# A nanobody against a DUF4258 domain-containing protein

The target, a DUF4258 domain-containing protein from Streptosporangiales: MSKPYPIVELPLDWDEANLDHAQRHGVTRDEIEQVVRNEPDVQQSRNRDGEAIPDHYLLVGSTDEGRRVTVVVLYPVTKLRDWGEYELEIARPITAYDTPKGRR

The starting binder, a nanobody of 124 residues: EVQLVESGGGVVQPGGSLRLSCAASGFTLSDYVMYWYRQAAGIERELIAAIYSSGVLHYVDSVKGRFTISRDNSENTMYLQMNSLRAEDTGLYYCARDDEFGPIIGRIEDIDSWGQGTLVTVSS

Co-folded model of the target and the binder:
Amino acid sequence: MSKPYPIVELPLDWDEANLDHAQRHGVTRDEIEQVVRNEPDVQQSRNRDGEAIPDHYLLVGSTDEGRRVTVVVLYPVTKLRDWGEYELEIARPITAYDTPKGRR
Amino acid sequence: EVQLVESGGGVVQPGGSLRLSCAASGFTLSDYVMYWYRQAAGIERELIAAIYSSGVLHYVDSVKGRFTISRDNSENTMYLQMNSLRAEDTGLYYCARDDEFGPIIGRIEDIDSWGQGTLVTVSS
Repeated sequence: MSKPYPIVELPLDWDEANLDHAQRHGVTRDEIEQVVRNEPDVQQSRNRDGEAIPDHYLLVGSTDEGRRVTVVVLYPVTKLRDWGEYELEIARPITAYDTPKGRR
Repeated sequence: EVQLVESGGGVVQPGGSLRLSCAASGFTLSDYVMYWYRQAAGIERELIAAIYSSGVLHYVDSVKGRFTISRDNSENTMYLQMNSLRAEDTGLYYCARDDEFGPIIGRIEDIDSWGQGTLVTVSS
């Protein structure tokens, strides 16, 4: 069955606005990036009415050491490089946390 | 420090209009899903509107067509324009930031930051 969701890859969009907030639940930037490259399961966030929220995804996976982590990202975030000659669609981490046991 | 400060509440007649503001500090408002909730006396807080990070808007049926949520990213401020106000719109209005925990967003137990609320009274 084909997946309806995007494949999120490195690099991630980091700046001063999201760096501390994304790590506030004790999952480090390095761990977030490990989850992204370790082929996480992708889920789209939903509102209370069950409607999918555009551009809002959960990446559910493992760090290199086996820690189960969920990363919440905005995707895509479009970045222009080289004066518009190259367009890059990347994910922007918002938060990350240990995956609750019932959501493995 | 994360802060949310609501303003713009007041007393208005039925059919009138008010514009509420939610000034945010300590975070970039557009990185988060933001909500307006309201609480009438004797009732639990209820979600009324959301603005998602992408700019997509969501309204509950009771306010659709009457209320408009918006934001000004340069001022880090969210707004609620309330038109055609009714007596049942009376209550404390709160802005809220979602902690974005879990696949379902907008549950009150998942709100990690609240403002202090601004009172809206609709009376004849």

The site combined a helical residue of the target, His21, with a strand surface including His56, Val72, Leu74 and Tyr97, and a loop running from Ser45 to Asp55. The binder's first complementarity-determining region (CDR1) lay by the helix, while CDR2 and CDR3 met both the strands and the loop. Numbering is sequential along each chain and follows no antibody scheme.

All structures and changes in binding were computed, not measured. Each variant was made from, and compared with, the best design so far, called the incumbent.

## CDR1 beside the helix

The first variant combined D31I and Y32R, and the predicted consequence was weaker binding. Binder Asp31 had formed a salt bridge with target Arg92, and binder Tyr32 had lain against target His21 and hydrogen-bonded to it. The variant could not be placed reliably and was dropped. Removing an acid and adding a base near an arginine may have been unfavorable, but neither mutation was tested alone.

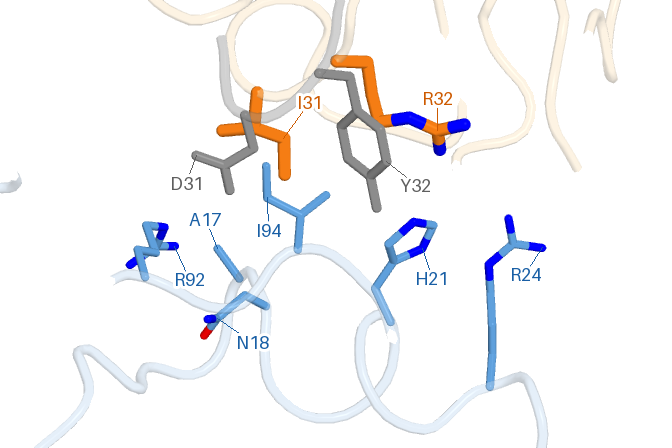
D31I and Y32R, with old side chains in gray, new ones in orange, and target residues including His21, Arg24 and Arg92 in blue. Each close-up shows one of several predicted models, with close polar atoms joined by dashes; the discussion ignores those that don't recur across predictions.

## CDR3 across the strands and loops

Taken together, E100K and F101P were predicted to favor binding. Binder Glu100 had contacted target His56 and Val72, while binder Phe101 rested on target Tyr97. The positions now roughly exchanged partners: Lys100 lay against target His25 and Tyr97, and Pro101 covered target His56 and Val72, with a backbone hydrogen bond to Tyr97.

Elsewhere, binder Asp99 gained a hydrogen bond to target His25 and binder Ile104 reached target Arg48, while binder Ser54 and Gly102 lost their interactions with target Asp55 and Tyr97, respectively. Proline restricts the backbone and may have stabilized this arrangement, although the credit belongs to the pair. This variant became the incumbent.

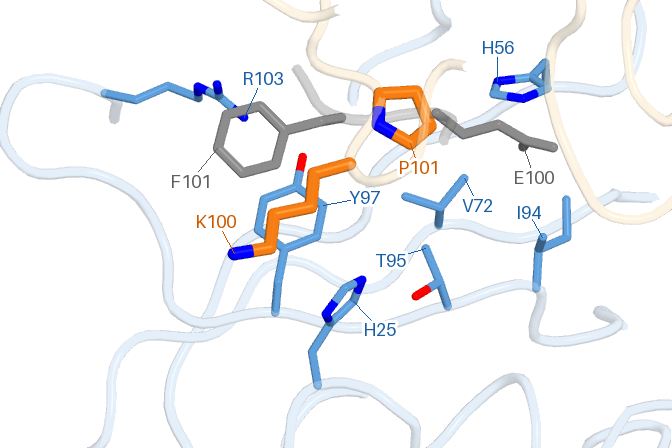
E100K and F101P with target His25, His56, Val72 and Tyr97.

The G106L variant was predicted to bind far less tightly than the incumbent. Binder Gly106 had only grazed target Arg48, yet with leucine no dependable binding arrangement emerged. So slight a contact does not explain the result; the loop may have needed glycine's small size or backbone freedom.

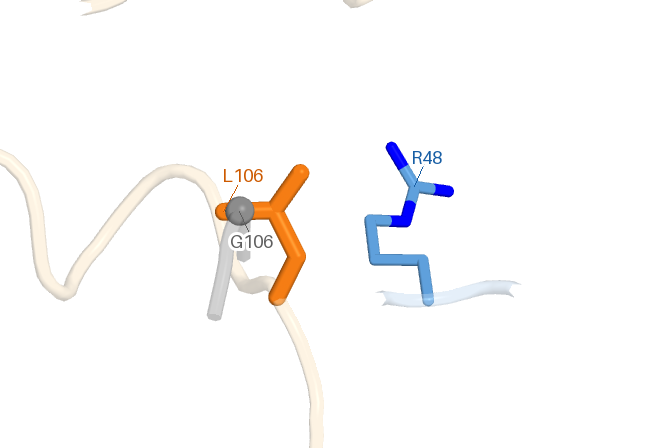
G106L, laid onto the incumbent's pose, beside target Arg48.

For G102S with P103G, binding was expected to fall steeply. Binder Gly102 had brushed target Ser45, Leu58, Tyr97 and Arg103. Binder Pro103 had rested on that same arginine and shared a main-chain hydrogen bond with target Arg46. The variant had no convincing placement, perhaps because the glycine-proline pair shaped a turn that serine-glycine could not maintain.

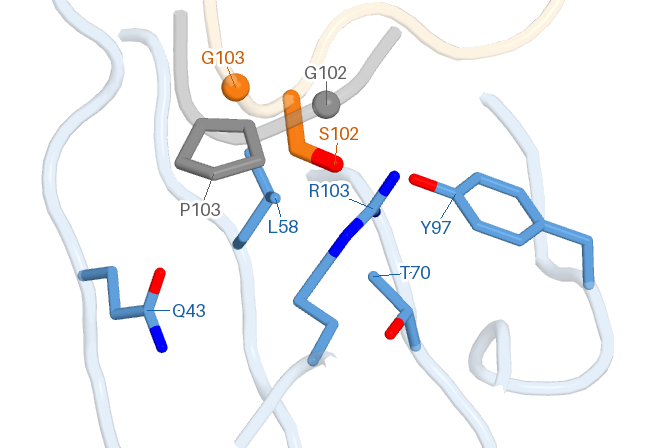
G102S and P103G, laid onto the incumbent's pose, with target Leu58, Tyr97 and Arg103.

D99K left the binder's predicted hold far looser. Binder Asp99 had made a salt bridge and a backbone hydrogen bond with target Arg24, plus a hydrogen bond to target His25. The lysine variant could not be positioned with confidence. Reversing the charge probably turned attraction to the arginine into repulsion.

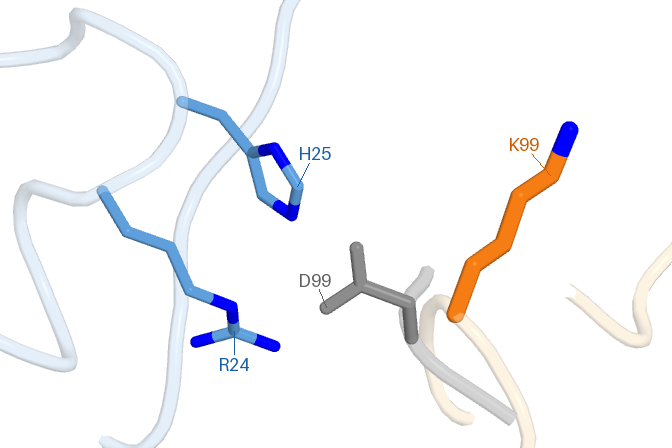
D99K, laid onto the incumbent's pose, with target Arg24 and His25.

The computed consequence of G102W with P103L was greatly weakened binding. No trustworthy complex remained to show what replaced the original pair's contacts. Small and bulky replacements had now both fared badly, suggesting that backbone shape mattered here more than added surface.

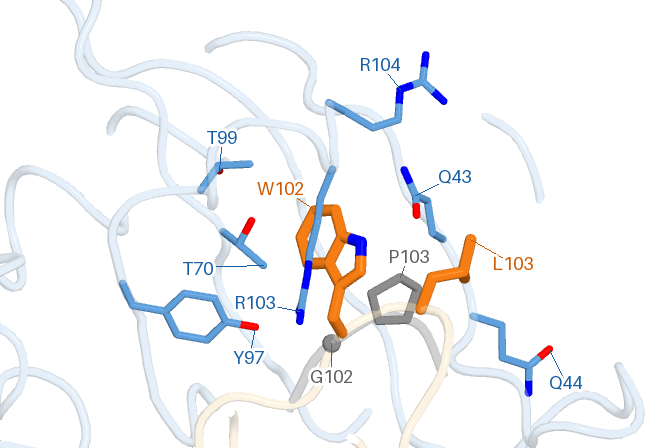
G102W and P103L with target Gln43, Gln44, Tyr97 and Arg103.

On its own, P101Y appeared in the prediction to disfavor binding strongly. Binder Pro101 had fitted against target His56 and Val72, whereas the tyrosine variant found no clear seat. The starting design had accommodated phenylalanine here, so an aromatic ring was presumably a poor match specifically for the rearranged loop containing Lys100.

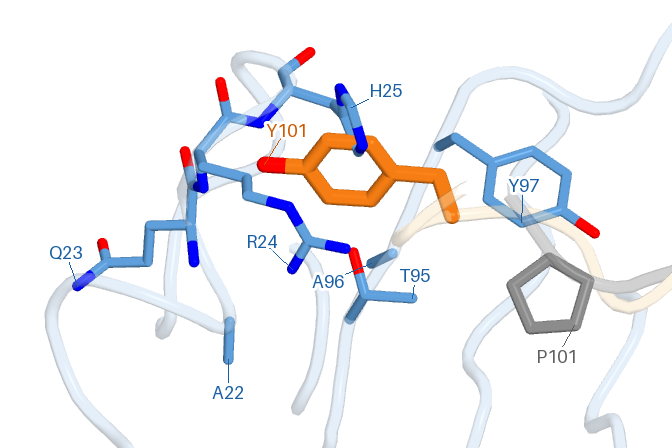
P101Y, laid onto the incumbent's pose, with target Arg24, His25, Thr95 and Tyr97.

The I104Y variant was modelled as binding much less tightly. Binder Ile104 had leaned on target Arg48, whose hydrocarbon stem can suit an aliphatic neighbor. Tyrosine may have been too large, though the variant's placement was too uncertain to show this. The incumbent still carried only E100K and F101P.

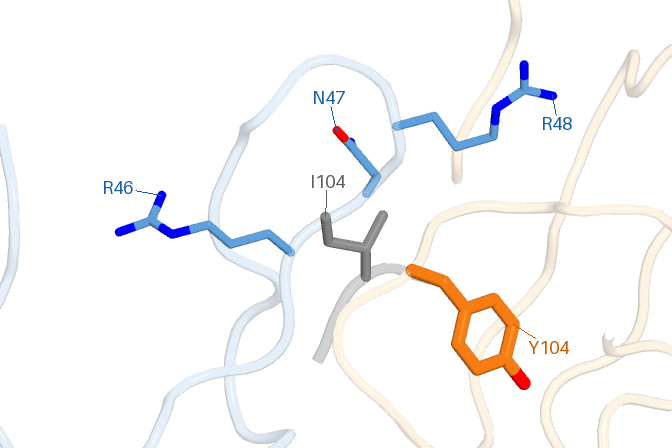
I104Y, laid onto the incumbent's pose, with target Arg46, Asn47 and Arg48.

## CDR2 near target Ile53 and Leu74

For Y52F, binding was expected to rise. Binder Tyr52 had contacted target Ile53, and Phe52 kept that contact while also reaching target His56. Binder Ile105 gained contact with target Asn47, although binder Ser53 lost target Leu74 and binder Pro101 lost target His56 and Val72. Removing the hydroxyl may have let the ring settle without burying a polar group. Y52F was carried forward.

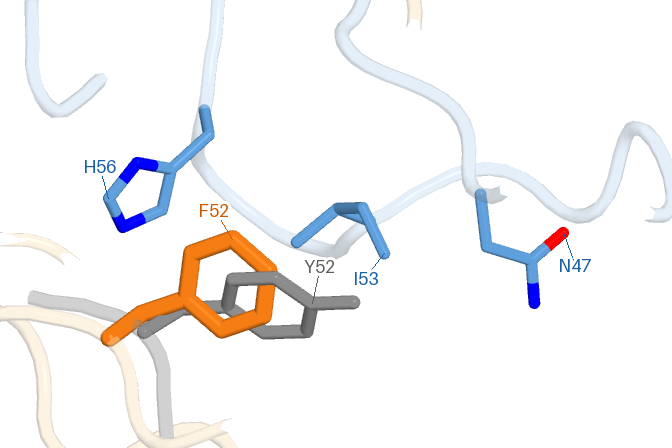
Y52F with target Asn47, Ile53 and His56.

S54P left the predicted hold about as it was. Binder Ser54 had by now come to rest on target Leu74, whereas Pro54 made no lasting contact. A salt bridge appeared between binder Lys64 and target Glu51, possibly offsetting a small loss. The incumbent kept its serine.

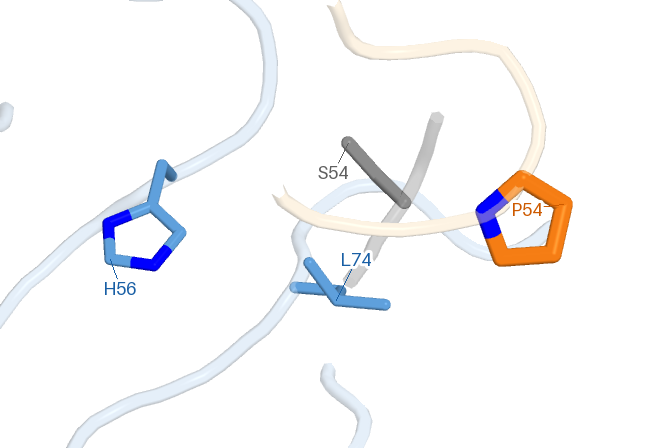
S54P with target His56 and Leu74.

## CDR3 and CDR1 around the target's histidines

The predicted consequence of K100D was much weaker binding. Binder Lys100 had stretched along target His25 and Tyr97, and the aspartate variant gave no reliable complex. Aspartate probably lacked the length to cover those rings, and it also placed a second negative charge beside binder Asp99.

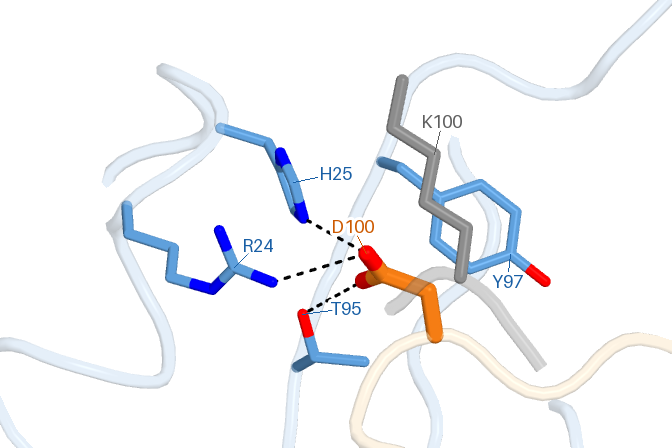
K100D with target Arg24, His25, Thr95 and Tyr97.

As a pair, D31Y and K100Y were computed to disfavor binding. Binder Asp31 had touched target His21; Tyr31 kept that contact, made a backbone hydrogen bond to it and reached target Ala17. Binder Tyr100 retained lysine's partners and hydrogen-bonded to target His25, as did the backbone of binder Asp99. These richer contacts do not explain the decline, and neither mutation was kept.

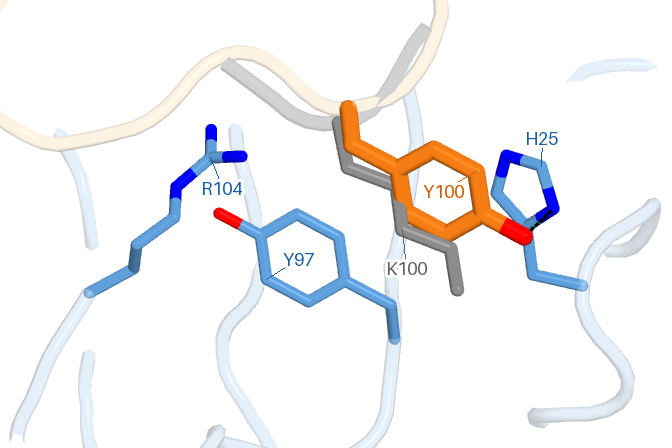
K100Y with target His25, Tyr97 and Arg104.

The V33D variant was predicted to bind more tightly than the incumbent. Binder Val33 had lacked a consistent partner, but Asp33 hydrogen-bonded to target His56, and binder Pro101 regained contact with target Val72. A carboxylate can accept a hydrogen bond from histidine, as valine's side chain cannot, which plausibly explains the gain. V33D was retained.

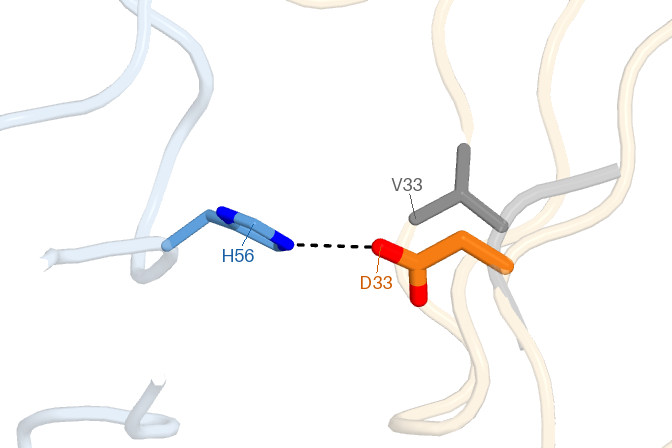
V33D with target His56.

For P101A, binding was expected to fall sharply. Binder Ala101 still touched target Val72 but lacked proline's backbone hydrogen bond to target Tyr97. Binder Asp33 also lost its bond to target His56, and binder Lys100 parted from target His25. Since both alanine and tyrosine were poor substitutes, proline's ring probably helped hold the surrounding interface in position.

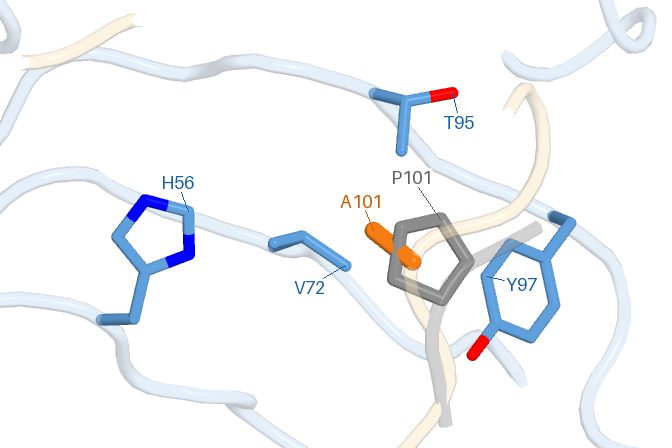
P101A with target His56, Val72, Thr95 and Tyr97.

## The CDR1 and CDR2 flanks

Y32L with H58Q left the modelled hold far looser. Binder Tyr32 had lain against target His21 and Arg24, while Leu32 found no stable partner. Binder His58 had contacted target Asn47 and Ile53 and hydrogen-bonded to the asparagine; Gln58 kept only the packing against Asn47. Backbone hydrogen bonds from binder Asp31 to target His21 and from binder Asp99 to target Arg24 also disappeared. Either lost ring, or both, could have been responsible.

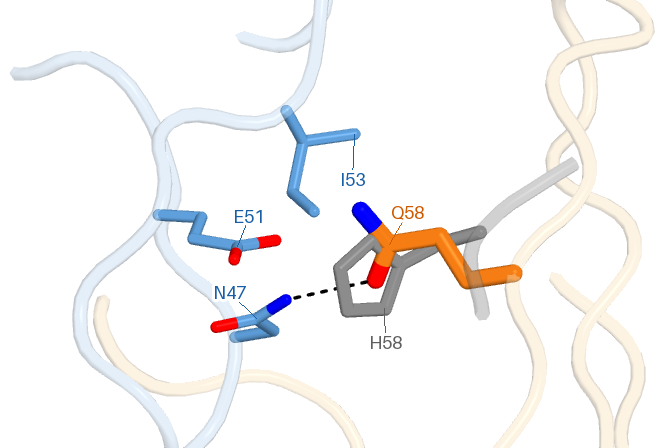
H58Q with target Asn47, Glu51 and Ile53.

The predicted consequence of S54W was essentially preserved binding. Where binder Ser54 had touched only target Leu74, Trp54 spread over target His56, Leu74 and Ile94. The extra contact brought no evident benefit, which, with the proline result, suggested a tolerant position. The incumbent stood.

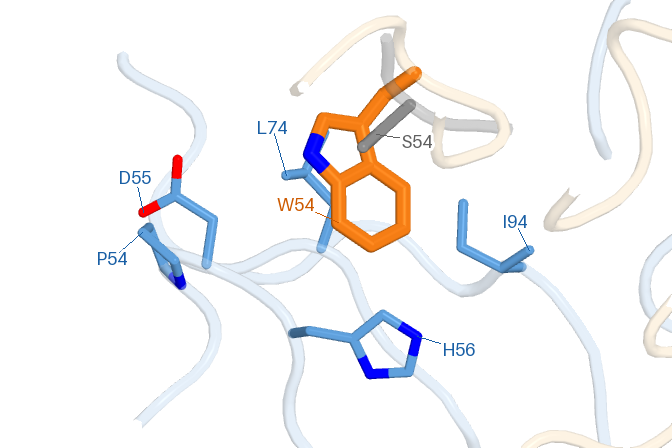
S54W with target His56, Leu74 and Ile94.

## The interface as a whole

The best design carried V33D, Y52F, E100K and F101P. Its interface was modelled with confidence, and it was predicted to bind far better than the starting nanobody.

Its sequence: EVQLVESGGGVVQPGGSLRLSCAASGFTLSDYDMYWYRQAAGIERELIAAIFSSGVLHYVDSVKGRFTISRDNSENTMYLQMNSLRAEDTGLYYCARDDKPGPIIGRIEDIDSWGQGTLVTVSS

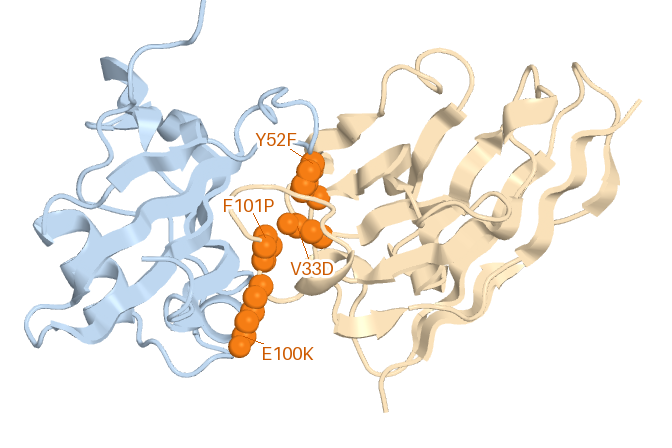
The final complex, with the target in pale blue, the binder in pale orange, and side chains that differ from the start as orange spheres.

The predictions favored a precisely shaped CDR3. It had an acid at binder position 99 facing target Arg24 and His25, lysine at 100 along target His25 and Tyr97, and proline at 101 over target Val72. Binder Gly102, Pro103, Ile104 and Gly106 were best left intact, in a stretch where Pro103 and Ile105 paired with the backbone of target Arg46.

Around this loop, the predictions favored aspartate at binder position 33 to hydrogen-bond with target His56, phenylalanine at 52 against target Ile53 and His56, and keeping the rings of binder Tyr32 and His58, although those two were changed only in double mutants. Binder position 54 tolerated very different side chains. The changes to avoid were charge reversal at binder Asp99 or Lys100, replacement of the CDR3 glycines and prolines, and added bulk within that loop. More contacts did not by themselves mean stronger predicted binding.